The starting design is a minibinder that lays its first helix across a largely hydrophobic patch of carbon monoxide dehydrogenase from Thermoproteaceae.

Target sequence: MKELHYSGSFTVNKPPSDVVNFITDLPRAIICIPNIINYEVLSKDKARVRFRVDLGNEVPIAELRRVTTDAHIELVSASGNEIRYKVDGRAAGSTISISLVIKVEGVNNGSRINWDATANLGRLLQMIGRFVNIDSLVKSISEDTIKGFIGCLSK

Starting binder: NPPDFFANFLEALYLIRQMAESPEGLRYLRRLFNDDEYLAEYFDEDDFQYEAIFKVALREVLEEKNQ

Structure prediction before any mutation:
């Protein structure tokens, strides 16, 4: 397993222009990511974020179930109703790079947001992934992030 | 900026323990610990601190398995 792929869609009761403006406003959008410990906005297109990852019940000591992860977020492009982000982070010292494509389209009472995330794992995580279900960890993080954005956009 | 040692160590411990549950996984882990050139293949040149943290976690788990 060399590359992880997740996608989904949701709707909000806001016009497409408002949705695009929110998603491309990195300083505003970044605070919607759940479990953020702190962040530093480096520019309108770049940020550094530290957030806590829940490792679940497989870790017997509760104090060790939540670990801190650092990531760099870059708004790569925003063209019309298509937004592209890149997220670069690490897990266990190995790199993980996420390419996120968001497409916003108008519907009767708002917008449909279609998102597509592709995660590329560093060599160590690729090898570990032959024995360990890394998919569920990446999926959980992706789902929590999307829930955070839905919450922010619904206000 | 240097790695967050504690967080990276715990992440490595978690993944290494999971991998060690299979005999094949354990063989890979023992090779990674005993063959520095093999371990280095999985880290970029600028990642020597991450490699070192991973090796400390690797030693911990392998010592657990030697009982």
């Amino acid at each position: 397993m060399k590359e992880l792929h997740y996608s989904g869609s949701f709707t909000v009761n806001k016009p497409p222009s408002d949705v695009v403006n929110f998603i491309t406003d990195l300083p505003r959008a970044i605070i919607c990511i759940p479990n953020i410990i702190n962040y530093e906005v480096l520019s309108k297109d770049k940020a550094r974020v530290r957030f806590r990852v829940d490792l679940g019940n497989e870790v017997p000591i509760a104090e060790l179930r939540r670990v801190t992860t650092d990531a760099h977020i870059e708004l790569v492009s925003a063209s019309g109703n298509e937004i592209r982000y890149k997220v670069d982070g690490r897990a266990a010292g190995s790199t993980i790079s996420i390419s996120l494509v968001i497409k916003v389209e108008g519907v009767n009472n708002g917008s449909r947001i279609n998102w597509d995330a592709t995660a590329n794992l560093g060599r160590l995580l690729q090898m570990i992934g032959r024995f360990v279900n890394i998919d569920s960890l990446v999926k959980s993080i992706s789902e929590d992030t999307i829930k955070g954005f839905i919450g922010c956009l619904s206000k | 900026n240097p790695p967050d040692f504690f967080a990276n160590f715990l992440e490595a411990l978690y993944l290494i323990r999971q991998m060690a549950e299979s005999p094949e996984g354990l063989r890979y882990l023992r090779r990674l610990f005993n063959d520095d050139e093999y371990l280095a293949e999985y880290f970029d040149e600028d990642d020597f601190q991450y490699e070192a943290i991973f090796k400390v976690a690797l030693r911990e788990v392998l010592e657990e398995k030697n009982q």

Along that helix, binder Leu10, Tyr14, Leu15 and Met19 meet target side chains including Val67, Leu55, Ile128 and Phe131. Binder Tyr42 rests against target Arg123, Leu124 and Met127, while binder Glu24, Asp44 and Asp47 form salt bridges with target Arg130, Arg123 and Arg90, respectively. All structures here are computed, so every effect on binding is a prediction, not a measurement.

Could N8D/L15Q/E24L/Y50N weaken the interaction with the target?

Yes, it is predicted to weaken it greatly, leaving no reliable pose. In the parent, the best design so far, Asn8 hydrogen-bonds to target Gly93, Leu15 touches target Ile128, Glu24 pairs with target Arg130, and Tyr50 lies against target Arg90. The swaps disturb these together, so none can be singled out.

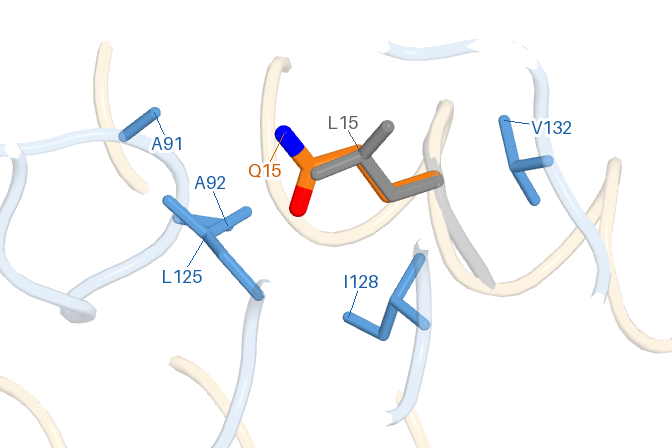
L15Q is overlaid on the parent's pose near target Ala92, Leu125 and Ile128, with the old side chain gray, the new one orange and target residues blue. Only one of the repeated predictions is pictured each time, with dashes for its possible hydrogen bonds; only those that persist from model to model count as bonds in the text.

Is M19F/S22M a favourable change for binding?

No, it is predicted to be highly unfavourable, and no convincing complex emerges. Binder Met19 nestles among target Met127, Ile128 and Phe131, while binder Ser22 only grazes that phenylalanine. A rigid ring and a longer neighbour may crowd the site.

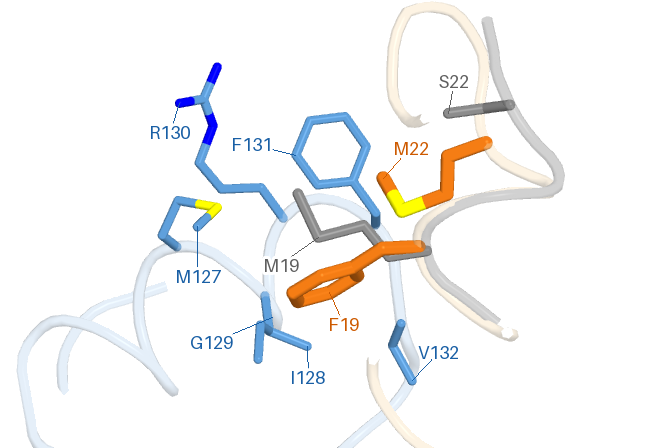
M19F/S22M is overlaid on the parent's pose beside target Met127, Ile128 and Phe131.

Assume E11F/G25P is introduced. Is binding predicted to drop?

Yes, it is predicted to drop sharply, with no dependable pose. Phenylalanine cannot make binder Glu11's hydrogen bonds to target Thr69 and the Ala92 backbone. Proline may also distort the binder's second helix near target Phe131.

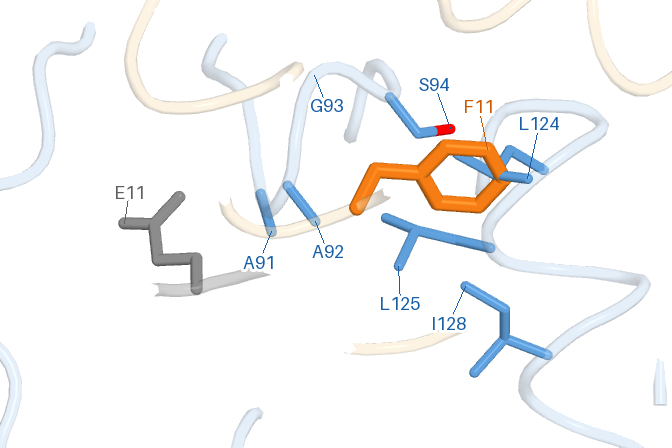
E11F is overlaid on the parent's pose near target Ala92, Leu124 and Leu125.

Could Y14V/Y50D weaken the interaction?

Yes, a large loss is predicted, and the binder's placement becomes uncertain. The parent's Tyr14 covers target Leu55 and Val59, and its Tyr50 leans on target Arg90 and Gly93. Both rings disappear at once, so their contributions cannot be separated here.

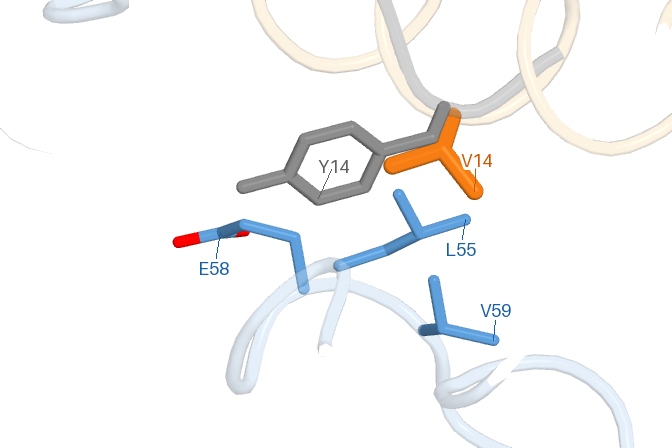
Y14V is shown with target Leu55, Glu58 and Val59.

Could you say whether Y42R is a favourable change?

It is strongly unfavourable in the prediction, which finds no trustworthy pose. Tyr42, on the binder's third helix, lies across target Arg123, Leu124 and Met127. Arginine probably sacrifices that aromatic packing while bringing two positive charges together.

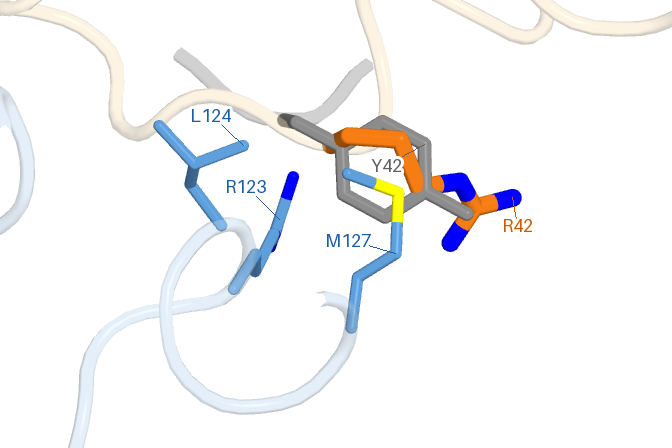
Y42R is shown with target Arg123, Leu124 and Met127.

Suppose M19T/F43Y is made. Is binding predicted to drop?

Yes, it is predicted to drop. Binder Thr19 still reaches target Phe131 but loses methionine's contacts with Met127 and Ile128. In a binder loop, Tyr43 keeps phenylalanine's contacts with target Gly93 and Leu124. The shorter side chain at 19 seems the likelier cause, though it is not tested alone.

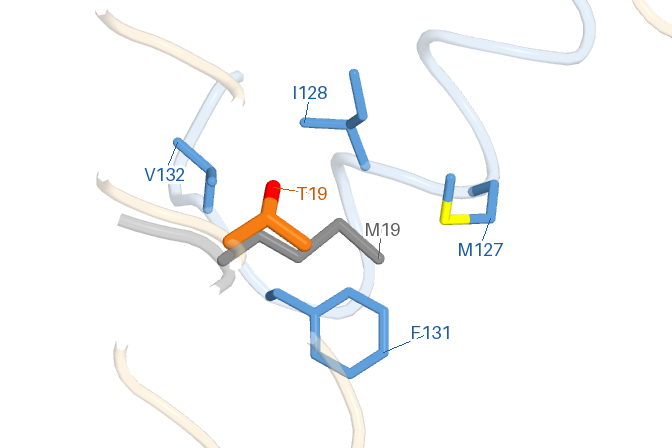
M19T is shown with target Met127, Ile128 and Phe131.

Could N8A/Y14V weaken the interaction?

Unlikely; it is predicted to strengthen it, and both swaps enter the parent. Binder Ala8 gives up the hydrogen bond to target Gly93, and binder Val14 meets target Glu58 instead of Leu55 and Val59. Binder Phe6, Ala7 and Leu10 gain contacts with target Leu64, Val67 and Leu55, respectively, suggesting that smaller side chains let the first helix resettle. Since Y14V is tolerated here, suspicion for the earlier loss shifts toward Y50D.

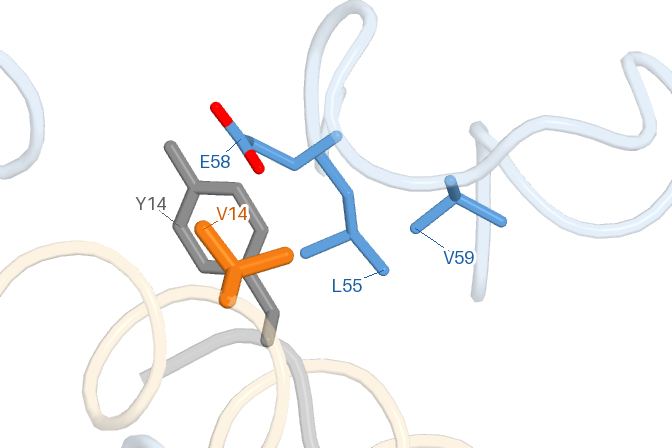
Y14V appears beside target Leu55, Glu58 and Val59.

Is L15V a favourable swap?

No, it is predicted to be unfavourable. Binder residue 15 touches target Ile128 either way, so the contacts do not explain the loss. Valine is shorter and less suited to a helix, either of which might matter.

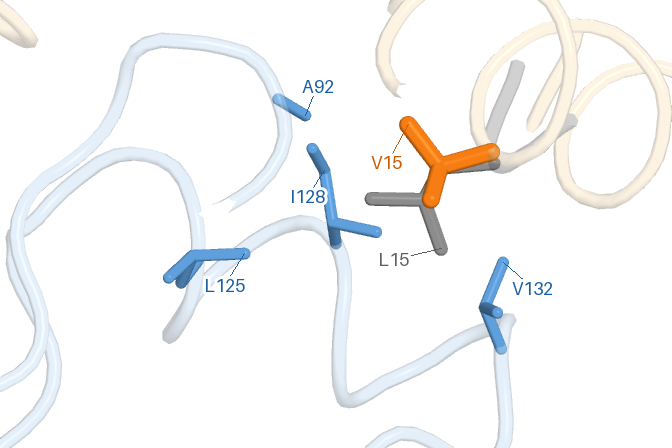
L15V is shown with target Ala92, Leu125, Ile128 and Val132.

Assume A7V/E11M/M19Y/E24V is introduced. Is binding expected to drop?

Yes, it is expected to fall steeply, with no credible pose. The swaps add bulk against target Val67, remove binder Glu11's hydrogen bonds, put a ring in place of binder Met19 and alter a contact with target Phe131. Any of these could contribute.

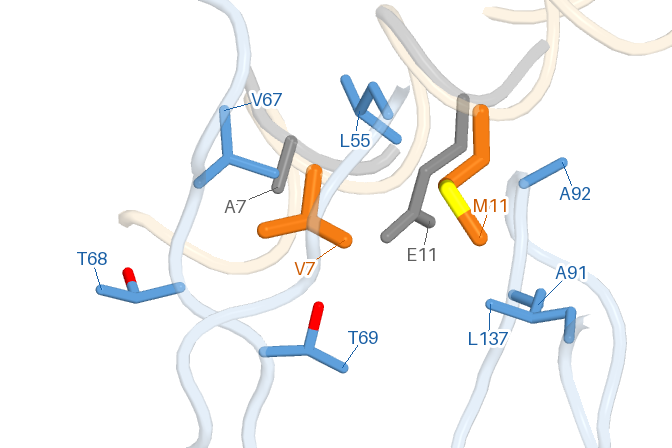
A7V/E11M is overlaid on the parent's pose near target Leu55, Val67, Thr69 and Ala92.

Could Y42K weaken the interaction?

Yes, it is predicted to weaken it severely, leaving the pose unresolved. Like arginine, lysine replaces the ring with a positive charge beside target Arg123, Leu124 and Met127. Lost packing, repulsion or both would explain the two results.

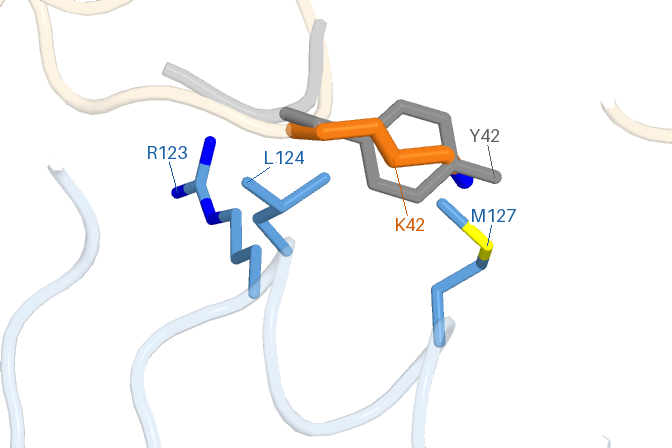
Y42K is shown with target Arg123, Leu124 and Met127.

Would E11W/A12M be favourable for binding?

No, it is predicted to be very unfavourable. Binder Trp11 reaches target Val67 and Leu137 but forfeits the hydrogen bonds to Thr69 and Ala92, while binder Met12 stays marginal. Binder Leu10 and Phe54 lose target Leu55 and Ile128, respectively, and binder Asp4 approaches the like-charged target Asp70. The added bulk may gain local contact at the expense of overall fit.

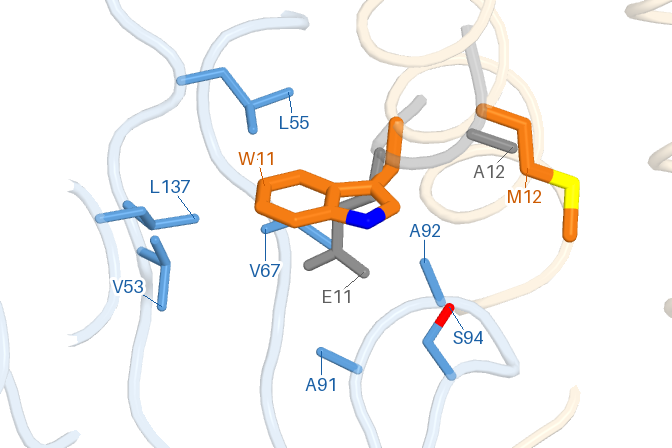
E11W/A12M is shown with target Leu55, Val67, Ala92 and Leu137.

Suppose D4E/E11Y/E24R/Y50F is made. Is binding predicted to drop?

Yes, it is predicted to drop a long way, with no settled pose. Binder Asp4 hardly engages the target, but the other swaps put another ring at 11, place a positive charge by target Phe131 and remove a hydroxyl near target Arg90. The cause is uncertain, though every aromatic tried at 11 accompanies a large loss.

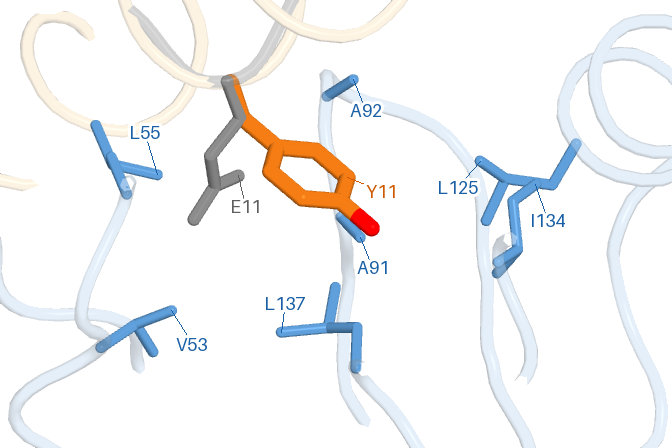
E11Y is overlaid on the parent's pose near target Leu55, Ala92 and Leu137.

Could R17G/M19D weaken the interaction?

Yes, much weaker binding is predicted, without a reliable placement. Aspartate would set a charge where binder Met19 meets the hydrophobic target Met127, Ile128 and Phe131. Binder Arg17 only brushes target Glu58, but glycine there could loosen the first helix.

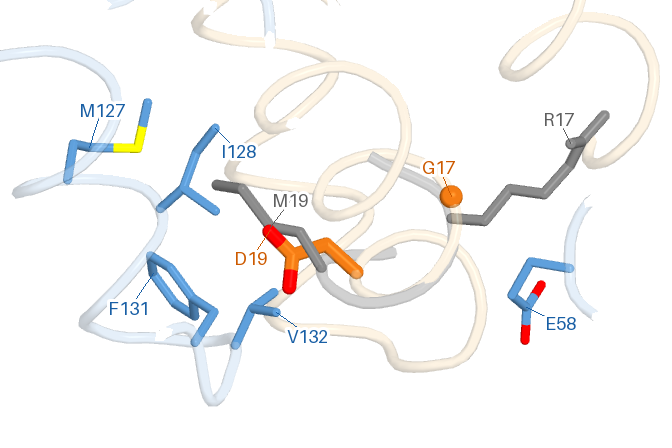
R17G/M19D is overlaid on the parent's pose near target Glu58, Met127, Ile128 and Phe131.

Could you say whether E11T is a favourable change?

It is predicted to be favourable, and it joins the parent. Binder Thr11 trades glutamate's hydrogen bonds for one to the backbone of target Thr68, and fits against Val67, Ala91 and Ala92. Binder Ala7, Ala8 and Val14 pick up target Thr68, Ala92 and Arg65, respectively, while the contacts gained earlier by binder Phe6, Ala7 and Leu10 lapse. A compact polar side chain seems to let the helix sit snugly.

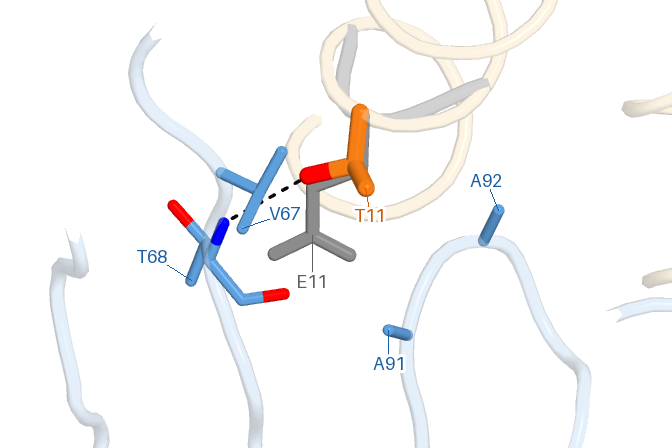
E11T is shown with target Val67, Thr68, Ala91 and Ala92, with the old binder laid onto the new pose.

Assume T11M is introduced. Is binding predicted to drop?

Yes, it is predicted to drop. Binder Met11 extends to target Val53 and Leu55 but loses the bond to Thr68, and binder Val14 leaves target Arg65 and Val67 for Glu58. Extra hydrophobic contact apparently cannot replace threonine's hydrogen bond and fit.

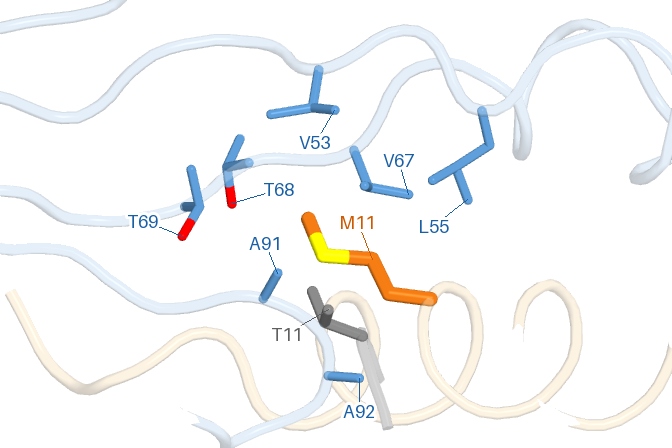
T11M is shown with target Val53, Leu55, Val67 and Thr68.

Could E41Y weaken the interaction?

Unlikely; predicted binding stays similar, and the parent keeps Glu41. This third-helix residue hydrogen-bonds to target Arg123 through its own backbone, which probably explains the tolerance. Tyrosine adds packing against that arginine, while binder Ala8 loses touch with target Ala92.

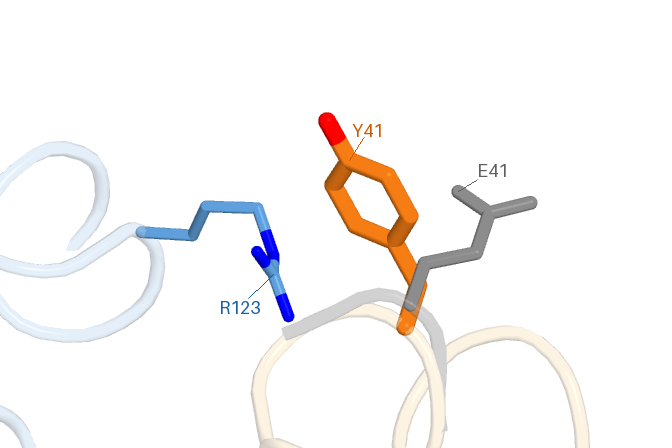
E41Y is shown with target Arg123.

Is D4E/L15F/Y28E/D44E a favourable change?

Yes, it is predicted to be favourable, and all four swaps carry forward. Binder Phe15 keeps leucine's contacts with target Val67 and Ile128 and adds Leu55, Ala92, Leu125 and Ile134, apparently filling a hydrophobic hollow. On the binder's second helix, Glu28 turns a hydrogen bond with target Arg130 into a salt bridge, while binder Glu44 preserves the bridge to target Arg123.

Binder Glu4 loses aspartate's bridge to target Arg50, which now bonds to the backbone of binder Pro3, and binder Glu24 eases away from target Phe131. Phe15 and Glu28 are plausible sources of the binder's gain, but this round isolates neither.

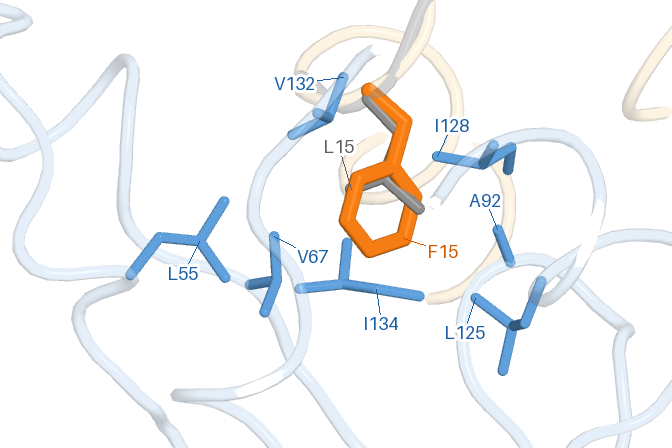
L15F is shown with target Leu55, Val67, Leu125, Ile128 and Ile134.

Suppose E24M is made. Is binding expected to drop?

Yes, it is expected to drop. Binder Met24 settles against target Phe131, which glutamate only skims, but binder Pro3 and Gln18 lose their hydrogen bonds to target Arg50 and Asn57. A shift in the whole pose may outweigh the local gain.

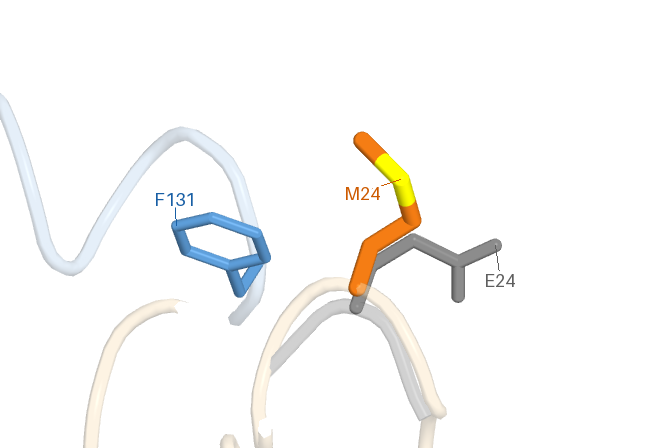
E24M is shown with target Phe131.

The best design overall carries D4E/N8A/E11T/Y14V/L15F/Y28E/D44E. It has a confidently modelled interface and is predicted to bind far better than the start.

Final binder: NPPEFFAAFLTALVFIRQMAESPEGLRELRRLFNDDEYLAEYFEEDDFQYEAIFKVALREVLEEKNQ

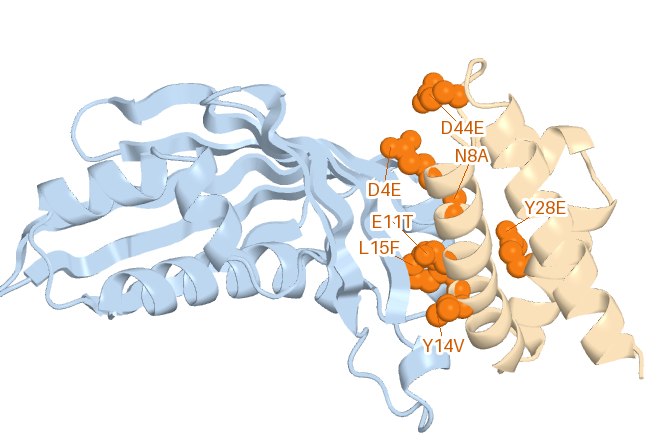
The final complex shows the target in pale blue and the binder in pale orange, with side chains that differ from the start as orange spheres.

What does this target want from a binder?

The predictions favour a first helix with compact side chains at 8 and 14, a hydrogen-bonding threonine at 11 and a large hydrophobic residue at 15. They favour keeping binder Met19 and Tyr42 against the target helix running from Arg123 to Phe131, and probably binder Tyr50 beside target Arg90. Around this core, acidic binder residues at 28, 44 and 47 complement target Arg130, Arg123 and Arg90.

Single swaps argue against a positive charge at binder position 42, valine at 15 and methionine at 11 or 24. Combined swaps warn, less conclusively, against aromatics at 11 and against replacing Met19 or Tyr50. Added bulk appears to help only where there is room for it and the rest of the interface stays seated.